# Side-chain recognition between a nanobody and human BTBD19

The surface that this nanobody covered on human BTB/POZ domain-containing protein 19 (BTBD19) was made mostly of helices and loops. It was largely polar, with acidic and basic side chains interspersed and a small hydrophobic patch of leucine and valine. All structures and binding outcomes described here were computed from models of the complex, not measured.

Target sequence: MEPLGLVVHGKAEPFSAALRSLVNNPRYSDVCFVVGQERQEVFAHRCLLACRCNFFQRLLGTEPGPGVPSPVVLSTVPTEAFLAVLEFLYTNSVKLYRHSVLEVLTAAVEYGLEELRELCLQFVVKVLDVDLVCEALQVAVTFGLGQLQERCVAFIEAHSQEALRTRGFLELSAAALLPLLRSDKLCVDEAELVRAARSWARVGAAVLERPVAEVAAPVVKELRLALLAPAELSALEEQNRQEPLIPVEQIVEAWKCHALRRGDEARGAPCRRRRGTLPREHHRFLDLSFK

Starting nanobody: EVQLVESGGGLVQAGGSLRLFCAASGFTVSDQYMAWLRQAPGKRREWVALIHNRGSTDYADSVKDRFTISRDNAKNTVSLQMNSLKPEDTAIYFCAKQGYLSTWGTYDHWGQGTQVTVSS

Modelled complex:
Amino acid sequence: MEPLGLVVHGKAEPFSAALRSLVNNPRYSDVCFVVGQERQEVFAHRCLLACRCNFFQRLLGTEPGPGVPSPVVLSTVPTEAFLAVLEFLYTNSVKLYRHSVLEVLTAAVEYGLEELRELCLQFVVKVLDVDLVCEALQVAVTFGLGQLQERCVAFIEAHSQEALRTRGFLELSAAALLPLLRSDKLCVDEAELVRAARSWARVGAAVLERPVAEVAAPVVKELRLALLAPAELSALEEQNRQEPLIPVEQIVEAWKCHALRRGDEARGAPCRRRRGTLPREHHRFLDLSFK
Amino acid sequence: EVQLVESGGGLVQAGGSLRLFCAASGFTVSDQYMAWLRQAPGKRREWVALIHNRGSTDYADSVKDRFTISRDNAKNTVSLQMNSLKPEDTAIYFCAKQGYLSTWGTYDHWGQGTQVTVSS
């Protein structure tokens, strides 16, 4: 510290409030964004964006074009999330809400805003519940957020039956669903898990305009059909005839497990029970086959 | 065809209560995320409340503890009970449906809205 100098500070809140007044304010603005599905106009200030964010520095360049500026279209971010990003860039603070935090997190990742990303992650973990967890898992898988993914998987393992009934579950990608189906810690019986997988595949089939069996193909091998009782396998066979979900070969392998009265070591298939697997008489034979 | 029709709006004194209704057709409300939004004169449309398919609810800070979103699955309706109304609650209130695989804050169907006016 220089012995002749002293750093002094003004009050932070009046400074922050002044900058907050410029968020989406056409006064002094030199860029206009068209944001989200509703194509909302949002006014901003290039100097604040560029100095605080390398993504905006590259997107906007160093100088506005001649004449009337052309709007910059950001069609994938909701307006509320974009305004939250602007507020953070202008004031170094923002209020986060449960309903929008995943979209703010997505924007923070895409715009390379590491501090905002970490703040959003902390908030998501804090407000995580059954109705948010699958949507949070999808975001975590999409962007490779390993810590969030681990937290979401653990939460779903502890609340499996409730989580499987959420709309967020039905919207998971195959990549996000696979870690769940591979888990021995799910507190759900395999018969219910098969029904959940069918519901999941039906939503994907309707949205993607693809057959249910094609949507399910990446994940169905993780279903542990050998855990099902013979009556349950027979019901599954009938359902599969009317709406194919699971390859016939996989059902045949489950019947072979019943006929042989123990798991075949050459199969290598997961016959392990999950935490929520309800007992069935034949499970004693499968336990003897585990190595 | 998906349709949403709001009703129940009107004039009410500050501190009073009002109940809005949204009649849905073409889909089952208990399968979807349903929301109420509002637009005050000269302001942007803002989110007010959400009911998840499992029945849990979320509220904007400005209405928390005063408004209650609920649904009647037998009538396929969503309602908004508004208590302790303030002049700031004056707006057109819209019922909206969120589509599958859509982002938060985007809705694929809207009602035409119902006017709520709170006098001081």

Residues are numbered sequentially along each chain, not by an antibody scheme. At the start, the binder's first antigen-binding loop, CDR1, met target E135 and R167. CDR2 lay against target R98, D131 and the stretch leading to R167, while CDR3 reached from target P78 and E103 to E171 and V207. Each step was compared with the parent sequence, the best design up to that point.

1. R54Y, in CDR2, was predicted to weaken binding greatly. The arginine had formed salt bridges with target D131 and E162 and rested against T166. With tyrosine, the model could not place the binder reliably. A rigid ring may have been hard to accommodate there, though no dependable contacts were available to show it. The edit was dropped.

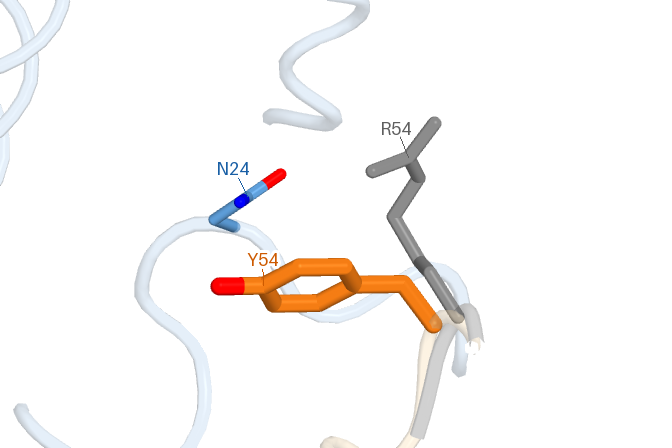
R54Y near target N24, with the old binder laid onto the new pose, the old side chain in gray, the new one in orange and the target in blue. Here and below, any dashes link polar atoms that lie close in one sampled model; the discussion ignores those that don't recur across predictions.

2. R54G was predicted to strengthen binding and entered the parent sequence. Glycine gave up the salt bridges but hydrogen-bonded to target D131 through its backbone. Nearby, binder S56 gained hydrogen bonds to target R98 and D131, and binder N53 settled against target T166. Glycine allows backbone angles that other residues disfavor, and the resulting loop fit may have outweighed the lost charge pairing.

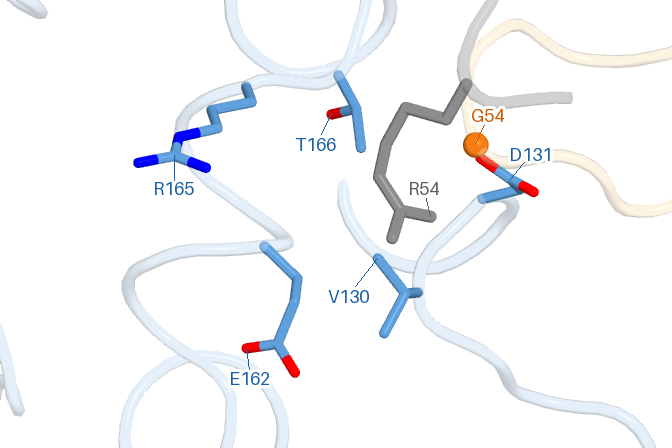
R54G with target V130, D131, E162, R165 and T166.

3. With D58Q, also in CDR2, the design was far less likely to bind, by the model. The aspartate had paired with target R98 and touched H99, whereas the glutamine variant had no trustworthy placement. Glutamine is longer and neutral, which suggests that a short acidic side chain suited the target arginine. D58 was retained.

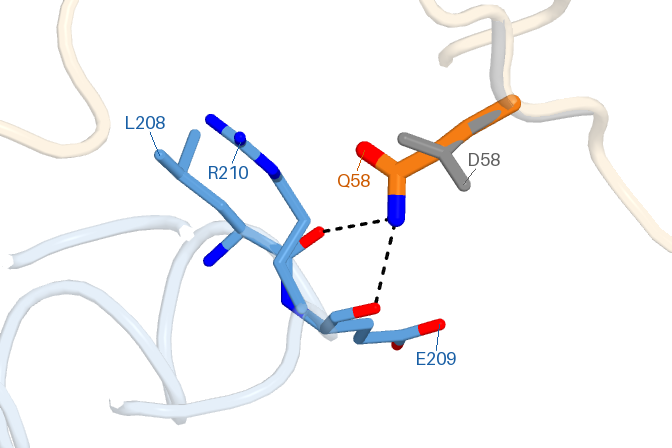
D58Q with target L208, E209 and R210, the old binder superimposed on the new pose.

4. The CDR2 variant N53T+G54S was predicted to bind much more weakly and was set aside. Binder N53 had hydrogen-bonded to the target backbone at R165 and R167, and binder G54 to target D131. The new complex was too uncertain to interpret. Branching at 53 or a side chain at 54 might have distorted the loop, but neither edit was tested alone.

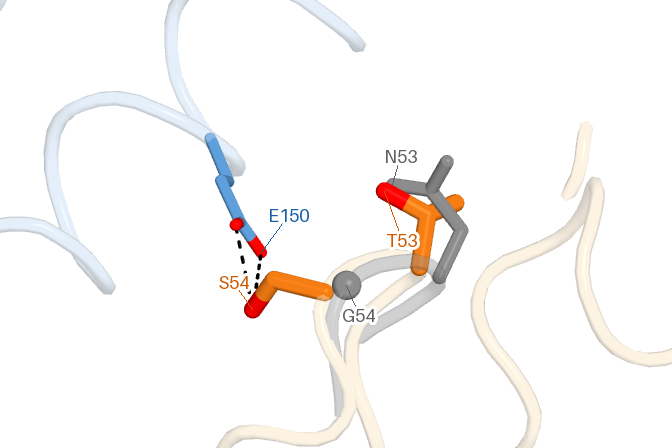
N53T+G54S with target E150, the old binder overlaid on the new pose.

5. H52Y+N53S, in the same loop, was predicted to strengthen binding greatly, and both edits were kept. Tyrosine lay against target R98 and D131, replacing the histidine's hydrogen bond to R98 with packing. Serine kept the hydrogen bond to the target backbone at R167 but lost the asparagine's contacts with R165 and T166. Farther away, binder W104 gained contact with target E80. A broader ring against arginine and a smaller residue beside it could each have helped; their contributions were not separated.

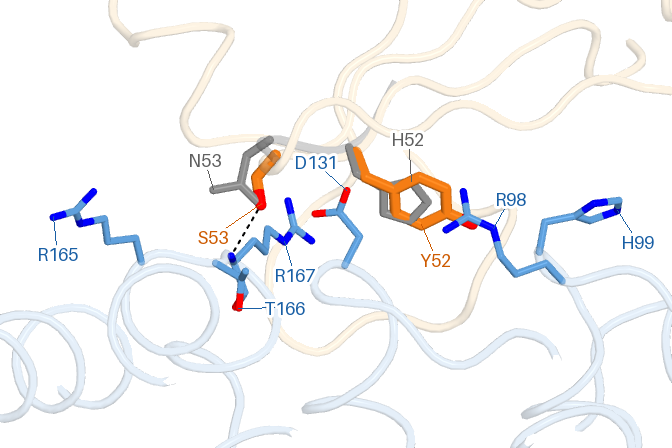
H52Y+N53S with target R98, H99, D131, R165, T166 and R167.

6. Q32K, in CDR1, made binding far less likely, by the model. The glutamine had hydrogen-bonded to target R167, and no reliable arrangement emerged with lysine. Glutamine can accept a hydrogen bond from arginine, while a charged lysine cannot and would probably be repelled. The parent sequence kept Q32.

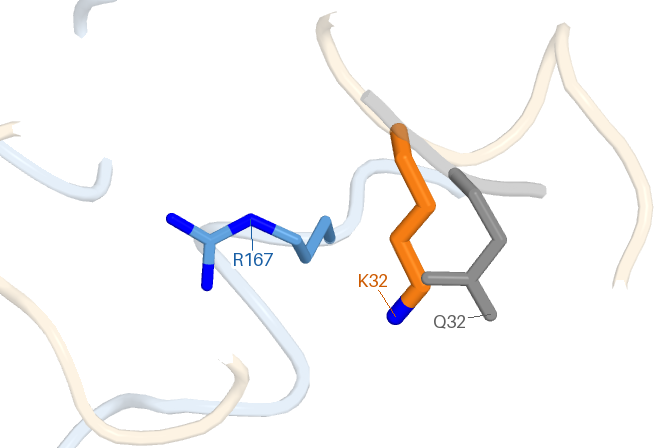
Q32K with target R167.

7. T103H, in CDR3, left predicted binding about the same and was not adopted. The threonine had only grazed target T76, P78 and E103. Histidine reached farther, resting on P78 and hydrogen-bonding to E103 and the T76 backbone. However, binder Q32 lost its hydrogen bond to target R167, and binder T106 its contact with target Q37, which may have offset the gains.

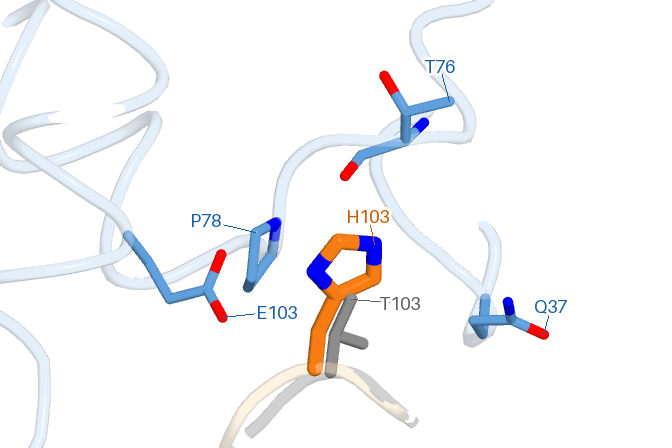
T103H with target Q37, T76, P78 and E103.

8. The T103R variant was predicted to bind more tightly and became the parent sequence. Like histidine, arginine reached target P78 and the T76 backbone, but it formed a salt bridge with target E103. Binder W104 also came to rest against that glutamate, and the contacts lost in the previous step survived. A long, flexible, positive side chain appeared to suit this acidic spot.

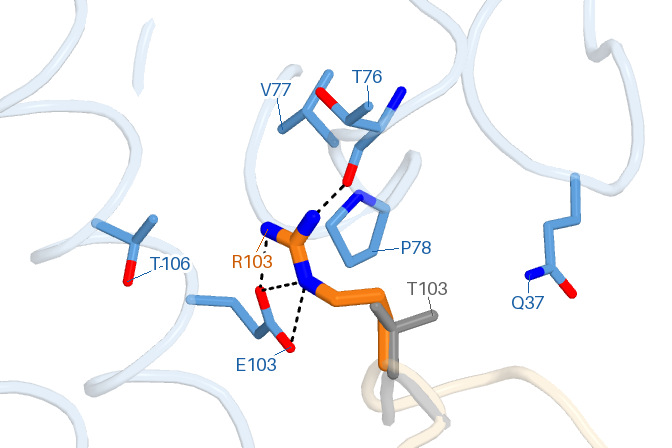
T103R with target Q37, T76, V77, P78, E103 and T106.

9. Y52R, in CDR2, was predicted to weaken binding, so the tyrosine stayed. Arginine still touched target D131, but it put a positive charge close to target R98, where the ring had packed. Binder D58 also lost its packing against that residue. Repulsion was a plausible cause, since this position faced a basic side chain as well as an acidic one.

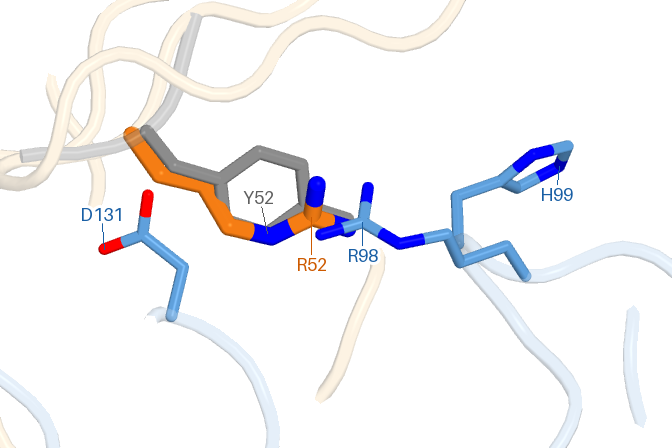
Y52R with target R98, H99 and D131.

10. G54N+S56K, also in CDR2, was predicted to weaken binding sharply and was discarded. Both original residues had hydrogen-bonded to target D131 through their backbones, and the serine hydroxyl had linked target R98 and D131. The variant could not be positioned with any certainty. Losing glycine may have altered the loop, or lysine may have been too long and too positive beside target R98.

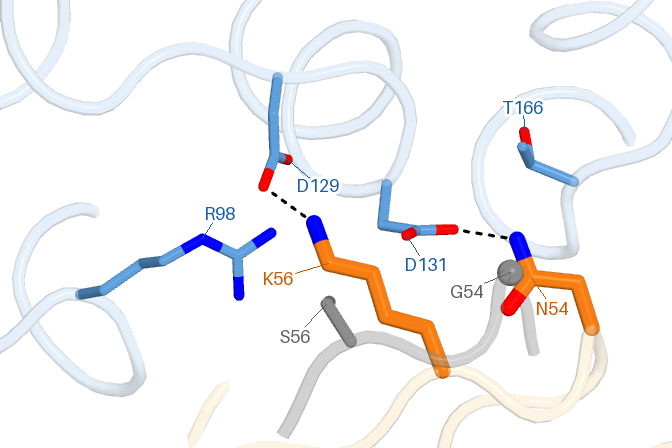
G54N+S56K with target R98, D129, D131 and T166.

11. With Q98R+L101Y, in CDR3, the design was predicted to bind slightly more tightly, and the pair was carried forward. The binder's new R98 kept the backbone hydrogen bond to target R167 and added a salt bridge with target E135, although it sat near the positive charge of R167. Binder Y101 preserved the leucine's contacts with target E171 and V207 and extended to V203. Either edit could have supplied the gain, which the neighboring like charges may have limited.

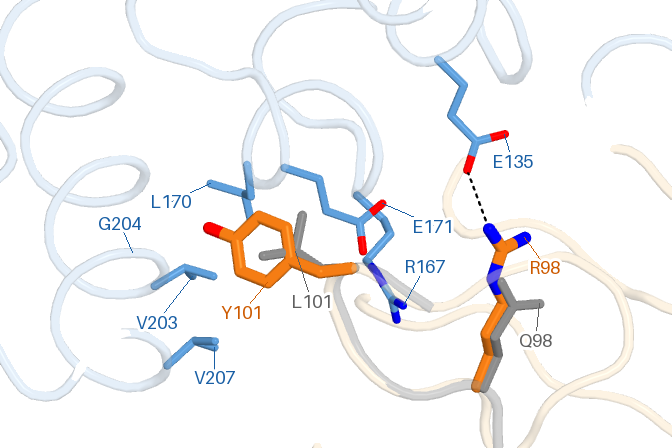
Q98R+L101Y with target E135, R167, E171, V203 and V207.

12. W104N, in CDR3, made the design slightly less likely to bind, by the model, and was not kept. Tryptophan had hydrogen-bonded to target E80 and lain against E80, H99 and E103. Asparagine retained only the packing and backbone hydrogen bond with E103. New hydrogen bonds from binder R44 and R45 to target E38, and from binder D58 to target H99, may have softened the loss of the ring.

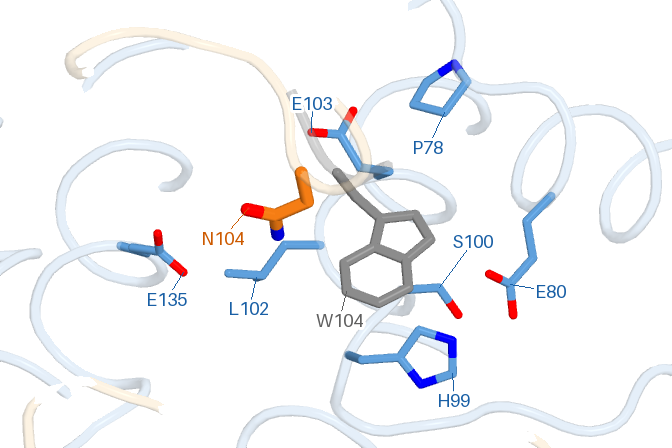
W104N with target P78, E80, H99, E103 and E135.

13. T57E+Y101L, spanning CDR2 and CDR3, was predicted to weaken binding greatly, and the parent sequence stood. Binder position 57 kept its backbone hydrogen bond to target R98, while leucine at 101 no longer reached target V203. In CDR2, binder S53, G55 and D58 lost contacts with target R167, D131 and H99, respectively, although CDR3 gained others. Because leucine had served in earlier parent sequences, the glutamate was the likelier cause, but it was not tested alone and the contacts did not fully explain so large a drop.

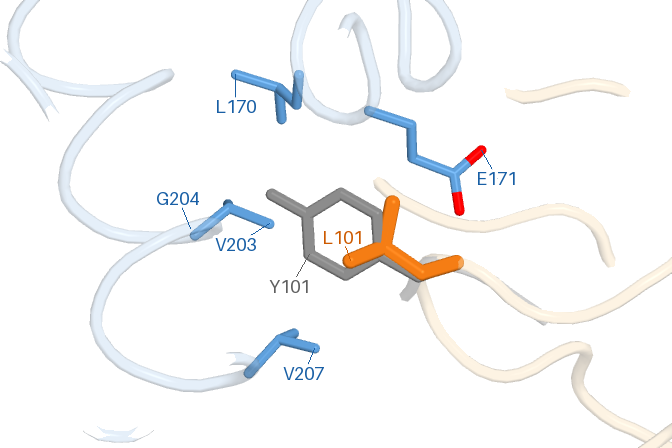
Y101L with target L170, E171, V203, G204 and V207.

14. S102Y+W104H, in CDR3, made no appreciable difference to predicted binding and was not adopted. The serine had only brushed target E171, and tyrosine made similarly faint contact with E171 and Q37. Histidine lost the tryptophan's hold on target E80 but stayed against E103 and hydrogen-bonded to E135 and the H99 backbone. Elsewhere, binder R98 gained a salt bridge with target E171, while binder Y101 lost contact with target V203. Gains and losses seemed to balance.

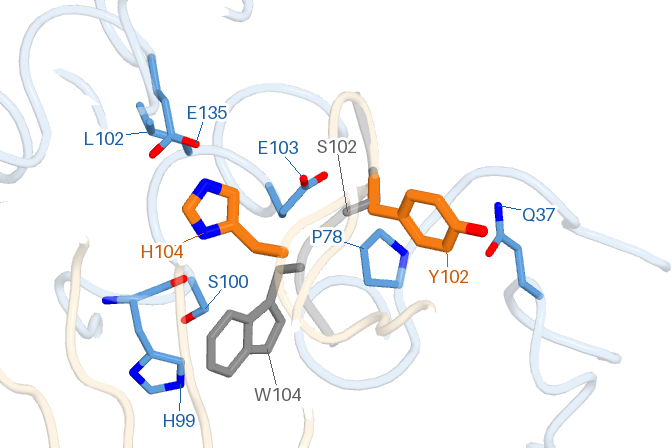
S102Y+W104H with target Q37, P78, H99, E103 and E135.

The best design overall was the one from step 11, carrying H52Y+N53S+R54G+Q98R+L101Y+T103R. It was predicted to bind far more tightly than the start, and its interface was modelled with confidence.

Final nanobody: EVQLVESGGGLVQAGGSLRLFCAASGFTVSDQYMAWLRQAPGKRREWVALIYSGGSTDYADSVKDRFTISRDNAKNTVSLQMNSLKPEDTAIYFCAKRGYYSRWGTYDHWGQGTQVTVSS

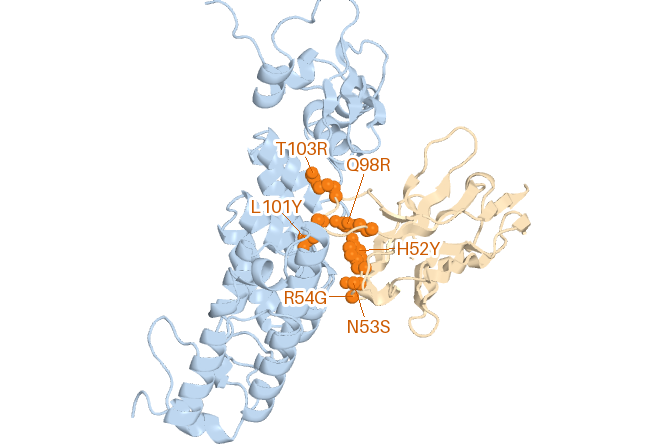
The whole final complex, with the target in pale blue, the binder in pale orange and the side chains that differ from the start as orange spheres.

Against this target, the predictions favored a CDR2 fitted closely around target R98 and D131. On the binder, that meant tyrosine at 52, small polar serines at 53 and 56, glycine at 54 and aspartate at 58, although 53 and 56 were changed only in paired edits. Target R167 was held by a neutral glutamine at binder 32, the rings of binder Y33 and Y100, and the CDR3 backbone.

In CDR3, the predictions favored arginine at binder 103, facing target E103. More modestly, they favored arginine at binder 98 together with tyrosine at 101, facing target E135 and the valine patch. Binder position 104 was more forgiving, with tryptophan only slightly ahead of asparagine. The binder changes to avoid, by the model, were a positive charge at 32 or 52, tyrosine at 54, loss of the acid at 58, the paired edits that replaced G54, and T57E combined with Y101L.